Designing a helical minibinder against an archaeal TrmB domain

This site posed the problem of covering a mostly hydrophobic surface, rich in leucine and isoleucine, while accommodating the polar side chains and backbone groups among those residues. Burying hydrocarbon is generally favorable, but a polar group that loses its water needs a new partner. The target was the transcription regulator TrmB N-terminal domain-containing protein from a Thermoprotei archaeon, or possibly one domain of it.

Target sequence: MGEKSMTIPTDENKNKRDIDKLQLIKCIYNLNDLDIKVYKALTELRGATVKELAEKLNYSRSSIQKSLYKLISHKLVERKKILGKRNYKYLYYPLPFTISPEIKKAAKEILGIEL

Starting binder, 72 residues: SAEARRRRIRRLERTKREIRRKYARERRNILRAGRREGLSREEVERRLRELGFKEMVEIFKVNFQILVVENQ

Computed backbone of the complex, before any changes:
Amino acid sequence: MGEKSMTIPTDENKNKRDIDKLQLIKCIYNLNDLDIKVYKALTELRGATVKELAEKLNYSRSSIQKSLYKLISHKLVERKKILGKRNYKYLYYPLPFTISPEIKKAAKEILGIEL
Amino acid sequence: SAEARRRRIRRLERTKREIRRKYARERRNILRAGRREGLSREEVERRLRELGFKEMVEIFKVNFQILVVENQ
């Protein structure tokens, strides 16, 4: 029952409609611009704290945290507790974009896009 | 024109709000039915997950239409 194809190719090679991967993620998960900036920054940094994201993006820690919770709820980001010498911190890591079979079918049938 | 494009986007944003309201009602209906019928927590959660995927698909369609209009 091997219907599963290869991993998703890079957005630069993907399609006739010139949709990049981040725009696709934004549409699927109903994200705002800050959410995408946070996800992109995590991908570039290969993981980060709230402080690092807030400083890099010039947003409040509160706004960054809100965005991180949304991304975690969609399984786009995970959090790990890292113990330091006298305290701990959370590091946030991007997760691979995962598309449910239902979303793949909808994209193909409704939008003409093969995901 | 820019004005026509803005009007189309406003209509699409209104459609998204209506979709969210529809699914909010359906979520409440599932919770009410679960209490009335004594459904297990697992069955209620299953129904809510299924509904959530349906909402996601409908919202995705609208967001894609907005993206297309924005790039016209």
């Amino acid at each position: 029952m091997g219907e599963k194809s290869m991993t998703i190719p890079t957005d630069e090679n993907k399609n006739k409609r010139d949709i990049d991967k981040l725009q696709l993620i934004k549409c699927i998960y109903n994200l705002n611009d800050l959410d995408i900036k946070v996800y992109k920054a995590l991908t570039e940094l290969r993981g980060a704290t709230v402080k690092e994201l807030a400083e890099k993006l010039n947003y409040s820690r509160s706004s960054i945290q809100k965005s991180l919770y949304k991304l975690i709820s969609h399984k786009l980001v995970e959090r790990k507790k890292i113990l330091g010498k006298r305290n701990y911190k959370y590091l946030y890591y991007p997760l691979p974009f995962t598309i449910s079979p239902e979303i793949k079918k909808a994209a193909k049938e409704i939008l003409g896009i093969e995901l | 024109s820019a004005e026509a494009r803005r009007r189309r986007i406003r209509r699409l944003e209104r459609t998204k709000r209506e979709i969210r309201r529809k699914y909010a009602r359906e979520r409440r209906n599932i919770l009410r039915a679960g209490r009335r019928e004594g459904l297990s927590r697992e069955e209620v959660e299953r129904r809510l997950r299924e509904l959530g995927f349906k909402e996601m698909v409908e919202i995705f369609k609208v967001n894609f239409q907005i993206l297309v209009v924005e790039n016209q």

Structures and outcomes alike were predictions from a modeled interface, not measurements. Each variant was made from the best design so far and compared with it.

1. Met56→Leu, in the binder's second helix, was predicted to be strongly deleterious. Methionine had rested against target Tyr29 and Ile103, and with leucine no reliable binding geometry emerged. Leucine is shorter and branched, so it may have fitted poorly in this version of the binder, although there were no new contacts to confirm that.

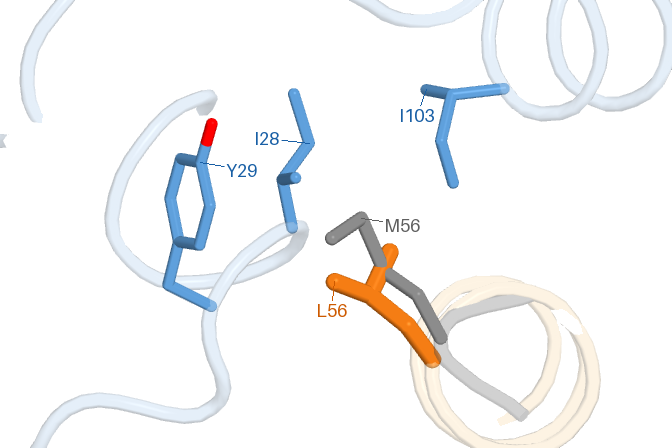
Met56→Leu is shown with the old side chain in gray, the new one in orange, and target Ile28, Tyr29 and Ile103 in blue. Here and below, any dashes link polar atoms that lie close in one sampled model; the text follows the consensus of the predictions, so the two can differ.

2. Asn63→Arg, further along the same helix, was expected to reduce affinity sharply. Asparagine had lain against target Cys27 and hydrogen-bonded to both its backbone and target Asn30. The variant could not be placed with confidence, plausibly because a long, charged side chain could not reproduce those short-range bonds.

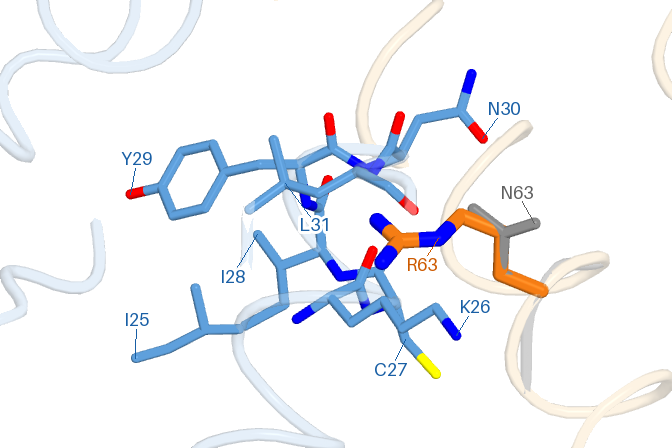
Asn63→Arg is overlaid on the earlier pose, near target Lys26, Cys27 and Asn30.

3. Met56→Phe was predicted to destabilize the complex. The ring kept target Ile103 but exchanged Tyr29 for Ile28. Elsewhere, binder Val57 moved from target Ala106 to Ile110, and target Cys27 lost binder Leu67 while gaining Phe64. The rigid ring seems to have pushed its neighbors into less favorable packing.

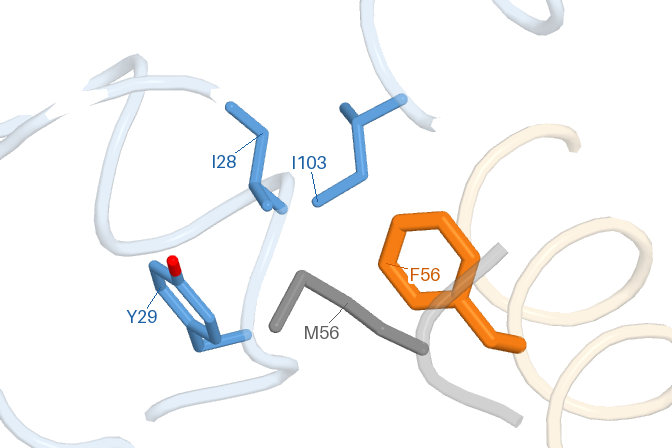
Met56→Phe is shown with target Ile28, Tyr29 and Ile103.

4. For Leu67→Gln, near the end of the second helix, the prediction was very harmful. Leucine had touched target Gln23 and Cys27, whereas the glutamine variant had no dependable placement. An amide probably made a poor substitute for hydrocarbon against this surface.

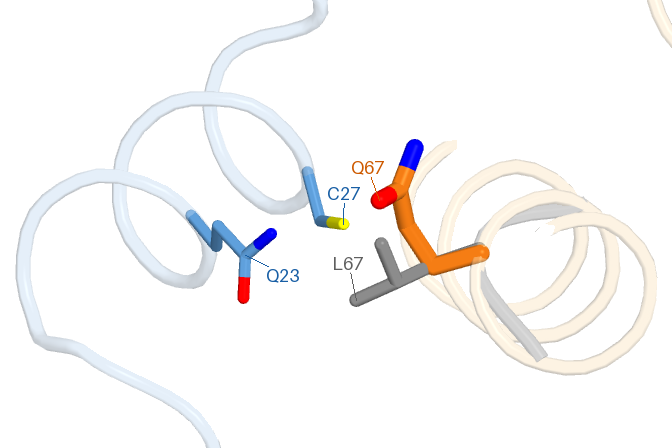
Leu67→Gln is overlaid on the earlier pose beside target Gln23 and Cys27.

5. Arg20→Asn, in the binder's first helix, was predicted to be neutral. Arginine had only grazed target Asn30, and asparagine made no lasting contact, so there was apparently little to lose. The mutation was not kept.

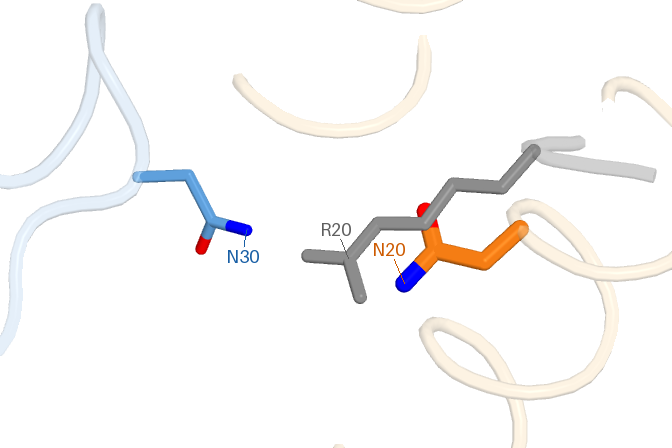
Arg20→Asn is shown with target Asn30.

6. Phe60→Leu, in the middle of the binding face, was expected to reduce affinity greatly. The ring had nestled among target Leu24, Cys27, Ile28, Ala107 and Leu111, bridging two helical segments. No convincing complex emerged with leucine, which suggested that hydrophobicity without the ring's size and shape was insufficient.

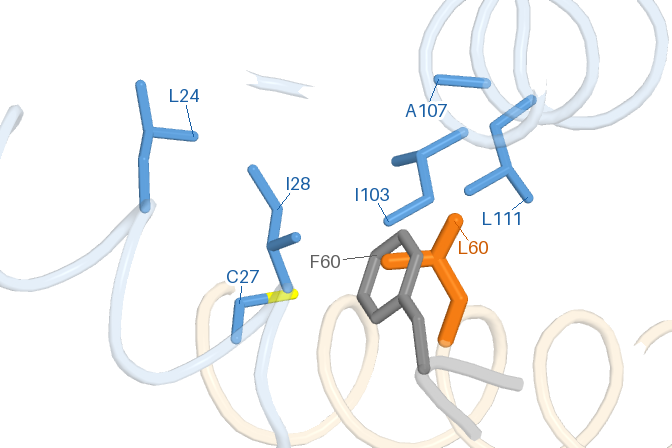
Phe60→Leu is shown among target Leu24, Cys27, Ile28, Ala107 and Leu111.

7. Phe64→Trp, one helical turn further on, was predicted to be beneficial. Tryptophan retained phenylalanine's contacts with target Ile19, Leu111 and Ile113 and added Ile8. The larger indole presumably covered more of this aliphatic patch. This variant became the best design so far.

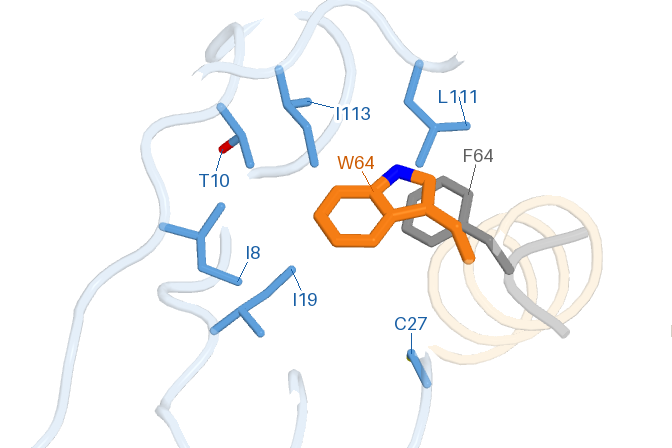
Phe64→Trp is shown with target Ile8, Ile19, Leu111 and Ile113.

8. Asn63→Leu was predicted to destabilize the complex severely, and no trustworthy pose remained. Leucine is close to asparagine in size, but its side chain cannot hydrogen-bond to the target's Cys27 backbone or Asn30. That pointed to a need for polar chemistry as well as fit.

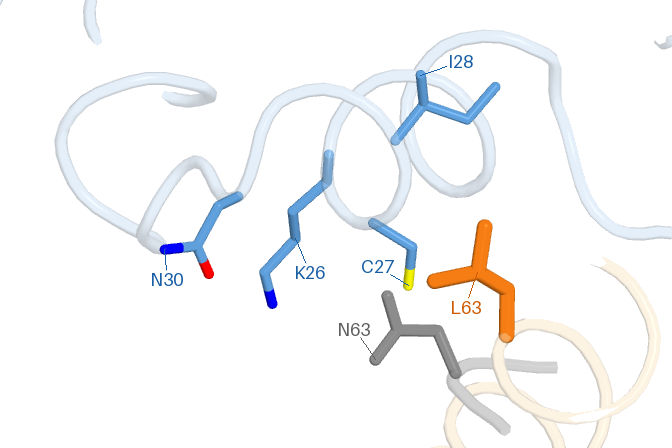
Asn63→Leu is shown near target Lys26, Cys27 and Asn30.

9. Met56→Leu, now alongside binder Trp64, was expected to enhance affinity. In this background methionine had touched only target Ile103, while leucine reached Tyr29 as well. Binder Phe60 also gained target Leu115, and binder Leu67 gained target Ile8. Only Trp64 distinguished this variant from the first, so it may have seated the helix in a way that suited leucine. Leu56 was carried forward with it.

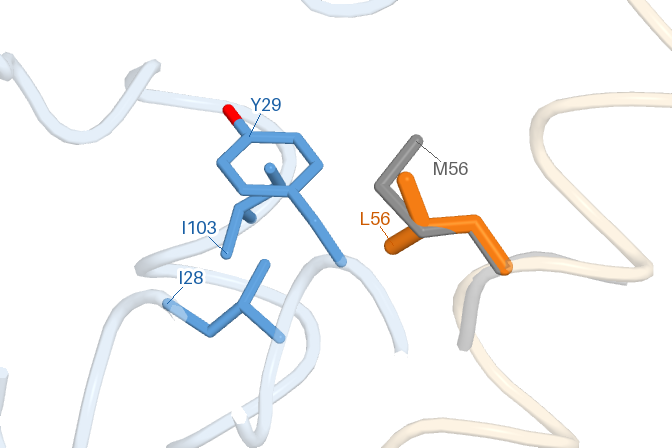
Met56→Leu is shown beside target Ile28, Tyr29 and Ile103.

10. Leu67→Glu was predicted to be highly deleterious. Leucine's packing against target Ile8, Ile19 and Gln23 gave way to a hydrogen bond with Gln23, and binder Phe60 picked up target Leu24. Those gains probably could not repay the lost packing and the cost of desolvating a carboxylate near isoleucines.

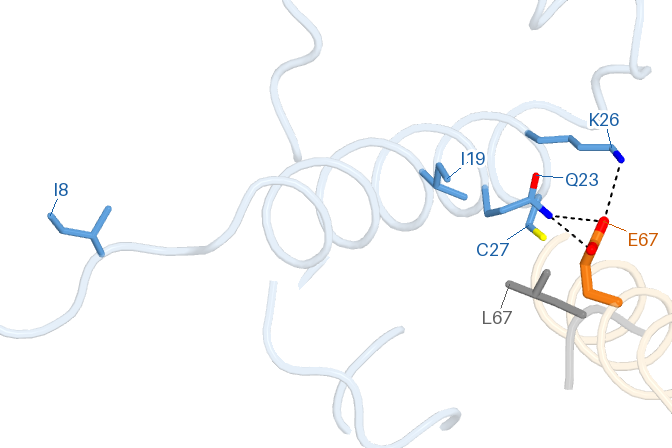
Leu67→Glu is shown with target Ile8, Ile19 and Gln23.

11. With Phe60→Ala, a large reduction in affinity was expected. Phenylalanine had contacted target Cys27, Ile28, Ala107, Leu111 and Leu115, and the alanine variant found no well-defined position. A methyl group would likely have left most of that pocket empty.

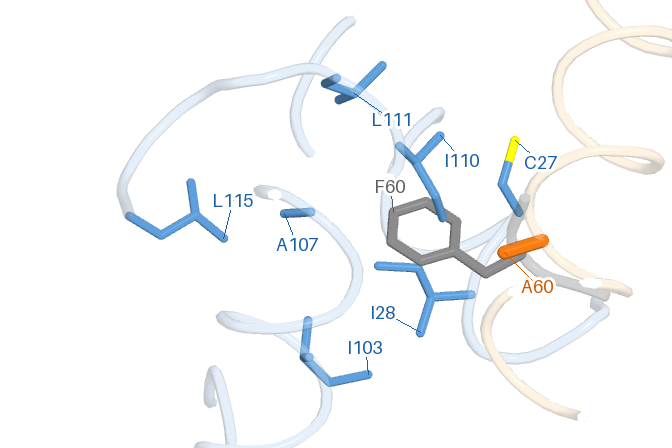
Phe60→Ala is shown among target Cys27, Ile28, Ala107, Leu111 and Leu115.

12. Gln72→Leu, at the binder's C-terminus, was predicted to be harmless but no help. Neither side chain engaged the target consistently. The binder shifted, parting its Phe60 from target Leu115 and its Lys61 from target Leu111, without an evident net cost. Gln72 stayed.

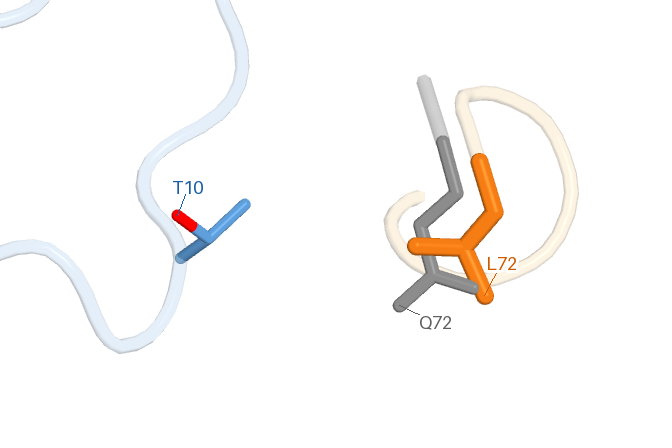
Gln72→Leu is shown with target Thr10.

13. Phe60→Leu, this time with binder Leu56 and Trp64 present, was predicted to be very harmful. Leucine held on to target Cys27, Ile28 and Leu111 but missed Ala107 and Leu115. Binder Leu56, Val57 and Leu67 also lost target Tyr29, Ala106 and Ile8, respectively, as though an underfilled pocket had loosened packing along the helix.

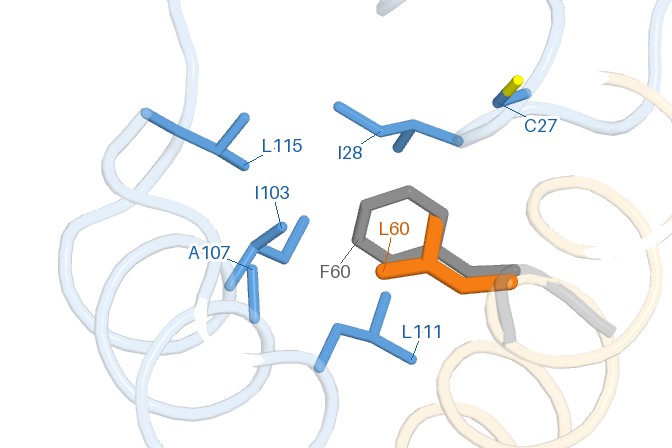
Phe60→Leu is shown with target Cys27, Ile28, Ala107, Leu111 and Leu115.

14. Phe60→Trp was predicted to destabilize the complex greatly. Phenylalanine's fit between the target helices gave way to no credible binding mode. The indole may have been too bulky, which, together with the leucine and alanine results, implied a pocket selective for size and shape.

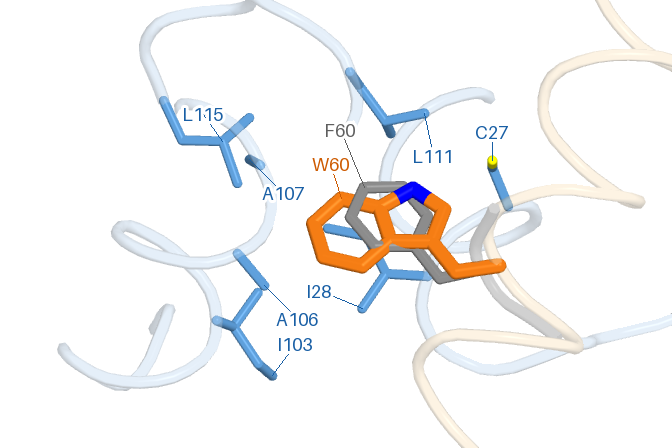
Phe60→Trp is shown near target Cys27, Ile28, Ala107 and Leu111.

15. Arg20→Gln was predicted to be helpful. Like arginine, glutamine only brushed target Asn30, while binder Phe60 lost target Ala107 and binder Leu67 lost target Ile8. The contacts did not explain the improvement. Gln20 joined Leu56 and Trp64 in the best design so far.

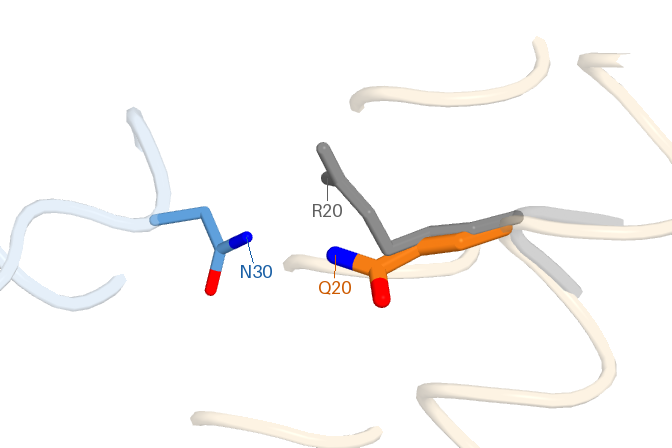
Arg20→Gln is shown beside target Asn30.

16. For Trp64→Ala, the prediction was neutral. Tryptophan had covered target Ile8, Leu111 and Ile113, whereas alanine met Ile110 and Leu111 in a shifted pose. Binder Phe60 traded target Leu111 for Ile103 and Ala106, binder Phe53 gained target Ser100, and binder Val57 and Lys61 lost target Ala106 and Leu111, respectively. Repacking may have offset the missing ring. Trp64 was retained.

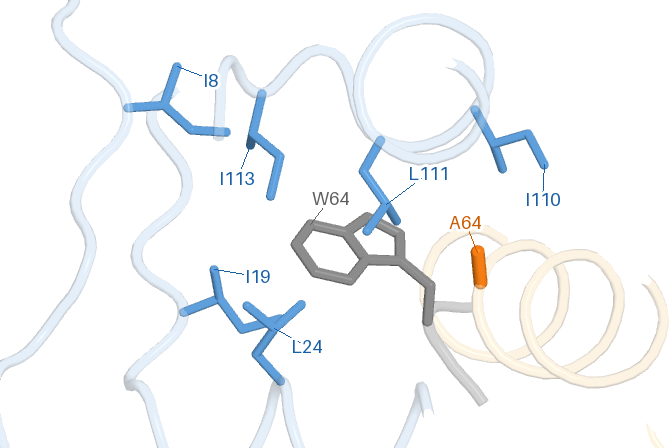
Trp64→Ala is shown with target Ile8, Ile110, Leu111 and Ile113.

17. Trp64→Met was expected to reduce affinity substantially. Methionine touched target Cys27 and Leu111 but gave up Ile8 and Ile113. Binder Phe60 and Lys61 both lost target Leu111, although Phe60 gained target Ile103 and Ala107. Since alanine had been tolerated, size alone was no explanation. Perhaps methionine neither replaced the indole nor allowed the compensating shift.

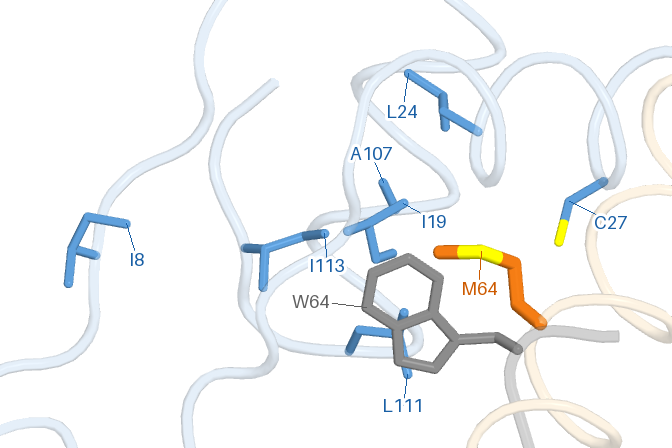
Trp64→Met is shown among target Ile8, Cys27, Leu111 and Ile113.

18. Phe53→Lys, at the other end of the binding face, was predicted to be strongly deleterious. Lysine still lay against target Glu102, as the ring had, and added a salt bridge to it, while binder Phe60 gained target Ile103 and Ala107. The contacts alone did not account for the loss. Possibly the ion pair repaid too little of the cost of desolvating and ordering a lysine.

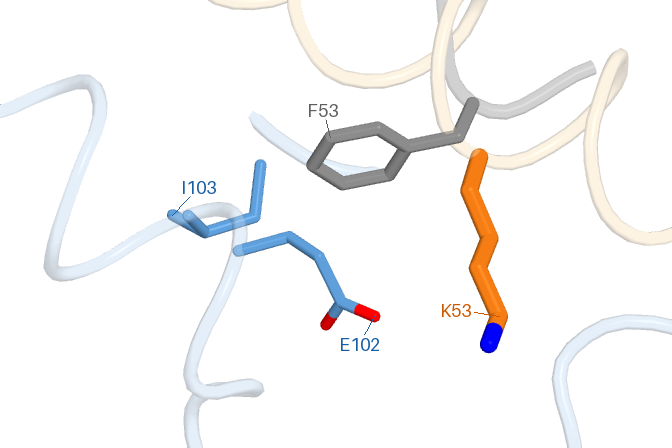
Phe53→Lys is shown with target Glu102 and Ile103.

19. Asn63→Asp was predicted to be very harmful, leaving the binder without a reliable placement. Aspartate has nearly the shape of asparagine but lacks the amide NH2, the likely donor to the target's Cys27 backbone. Losing that donor and bringing a charge beside target Asn30 and the backbone probably both contributed.

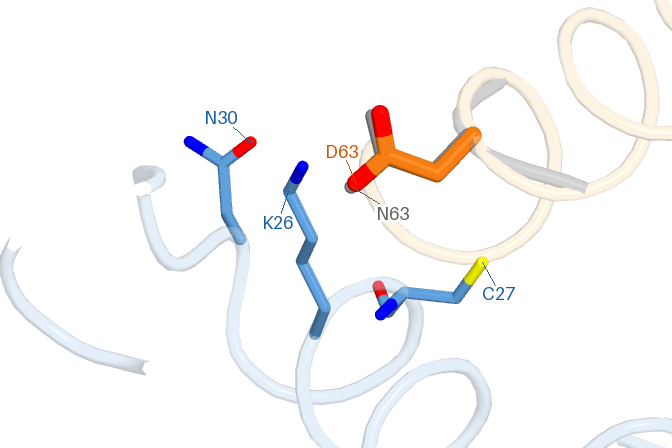
Asn63→Asp is overlaid on the earlier pose near target Lys26, Cys27 and Asn30.

The best design overall was variant 15, which combined Arg20→Gln, Met56→Leu and Phe64→Trp. Its interface was modeled with confidence, and it was predicted to bind far better than the starting design.

Final sequence: SAEARRRRIRRLERTKREIQRKYARERRNILRAGRREGLSREEVERRLRELGFKELVEIFKVNWQILVVENQ

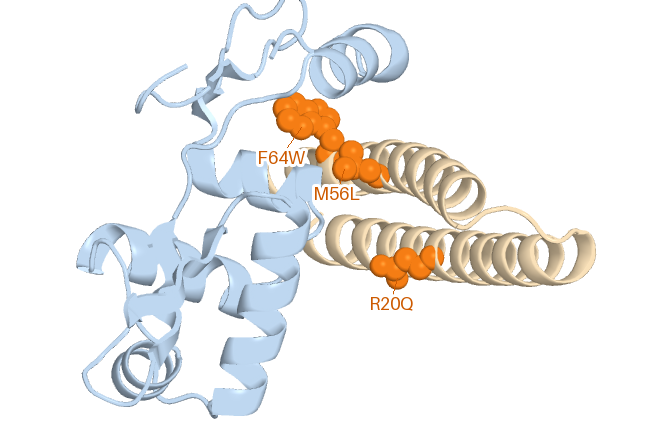
The whole final complex is shown with the target in pale blue, the binder in pale orange, and binder Gln20, Leu56 and Trp64 as orange spheres.

The predictions favored a binder whose second helix presented a hydrophobic face with one precisely placed amide. Binder position 60 needed phenylalanine against target Cys27, Ile28, Leu111 and Leu115. Position 63 needed asparagine to bond with the target's Cys27 backbone and Asn30. Binder Lys16 and Ile59 also met Asn30, while binder Val57 and Lys61 lined the target helix from Ala106 to Leu111, though none of these four was varied.

Around that core, the predictions preferred phenylalanine to lysine at binder position 53, and leucine to glutamine or glutamate at 67. Tryptophan was favored at 64, over target Ile8, Leu111 and Ile113, although alanine did about as well in a shifted pose. Leucine at 56 was favored only once Trp64 was present, and glutamine at 20 was preferred for no visible structural reason. The changes to avoid were resizing Phe60, replacing the amide of Asn63, placing phenylalanine at 56 or methionine at 64, and giving up a hydrophobic side chain at 53 or 67 for a salt bridge or hydrogen bond.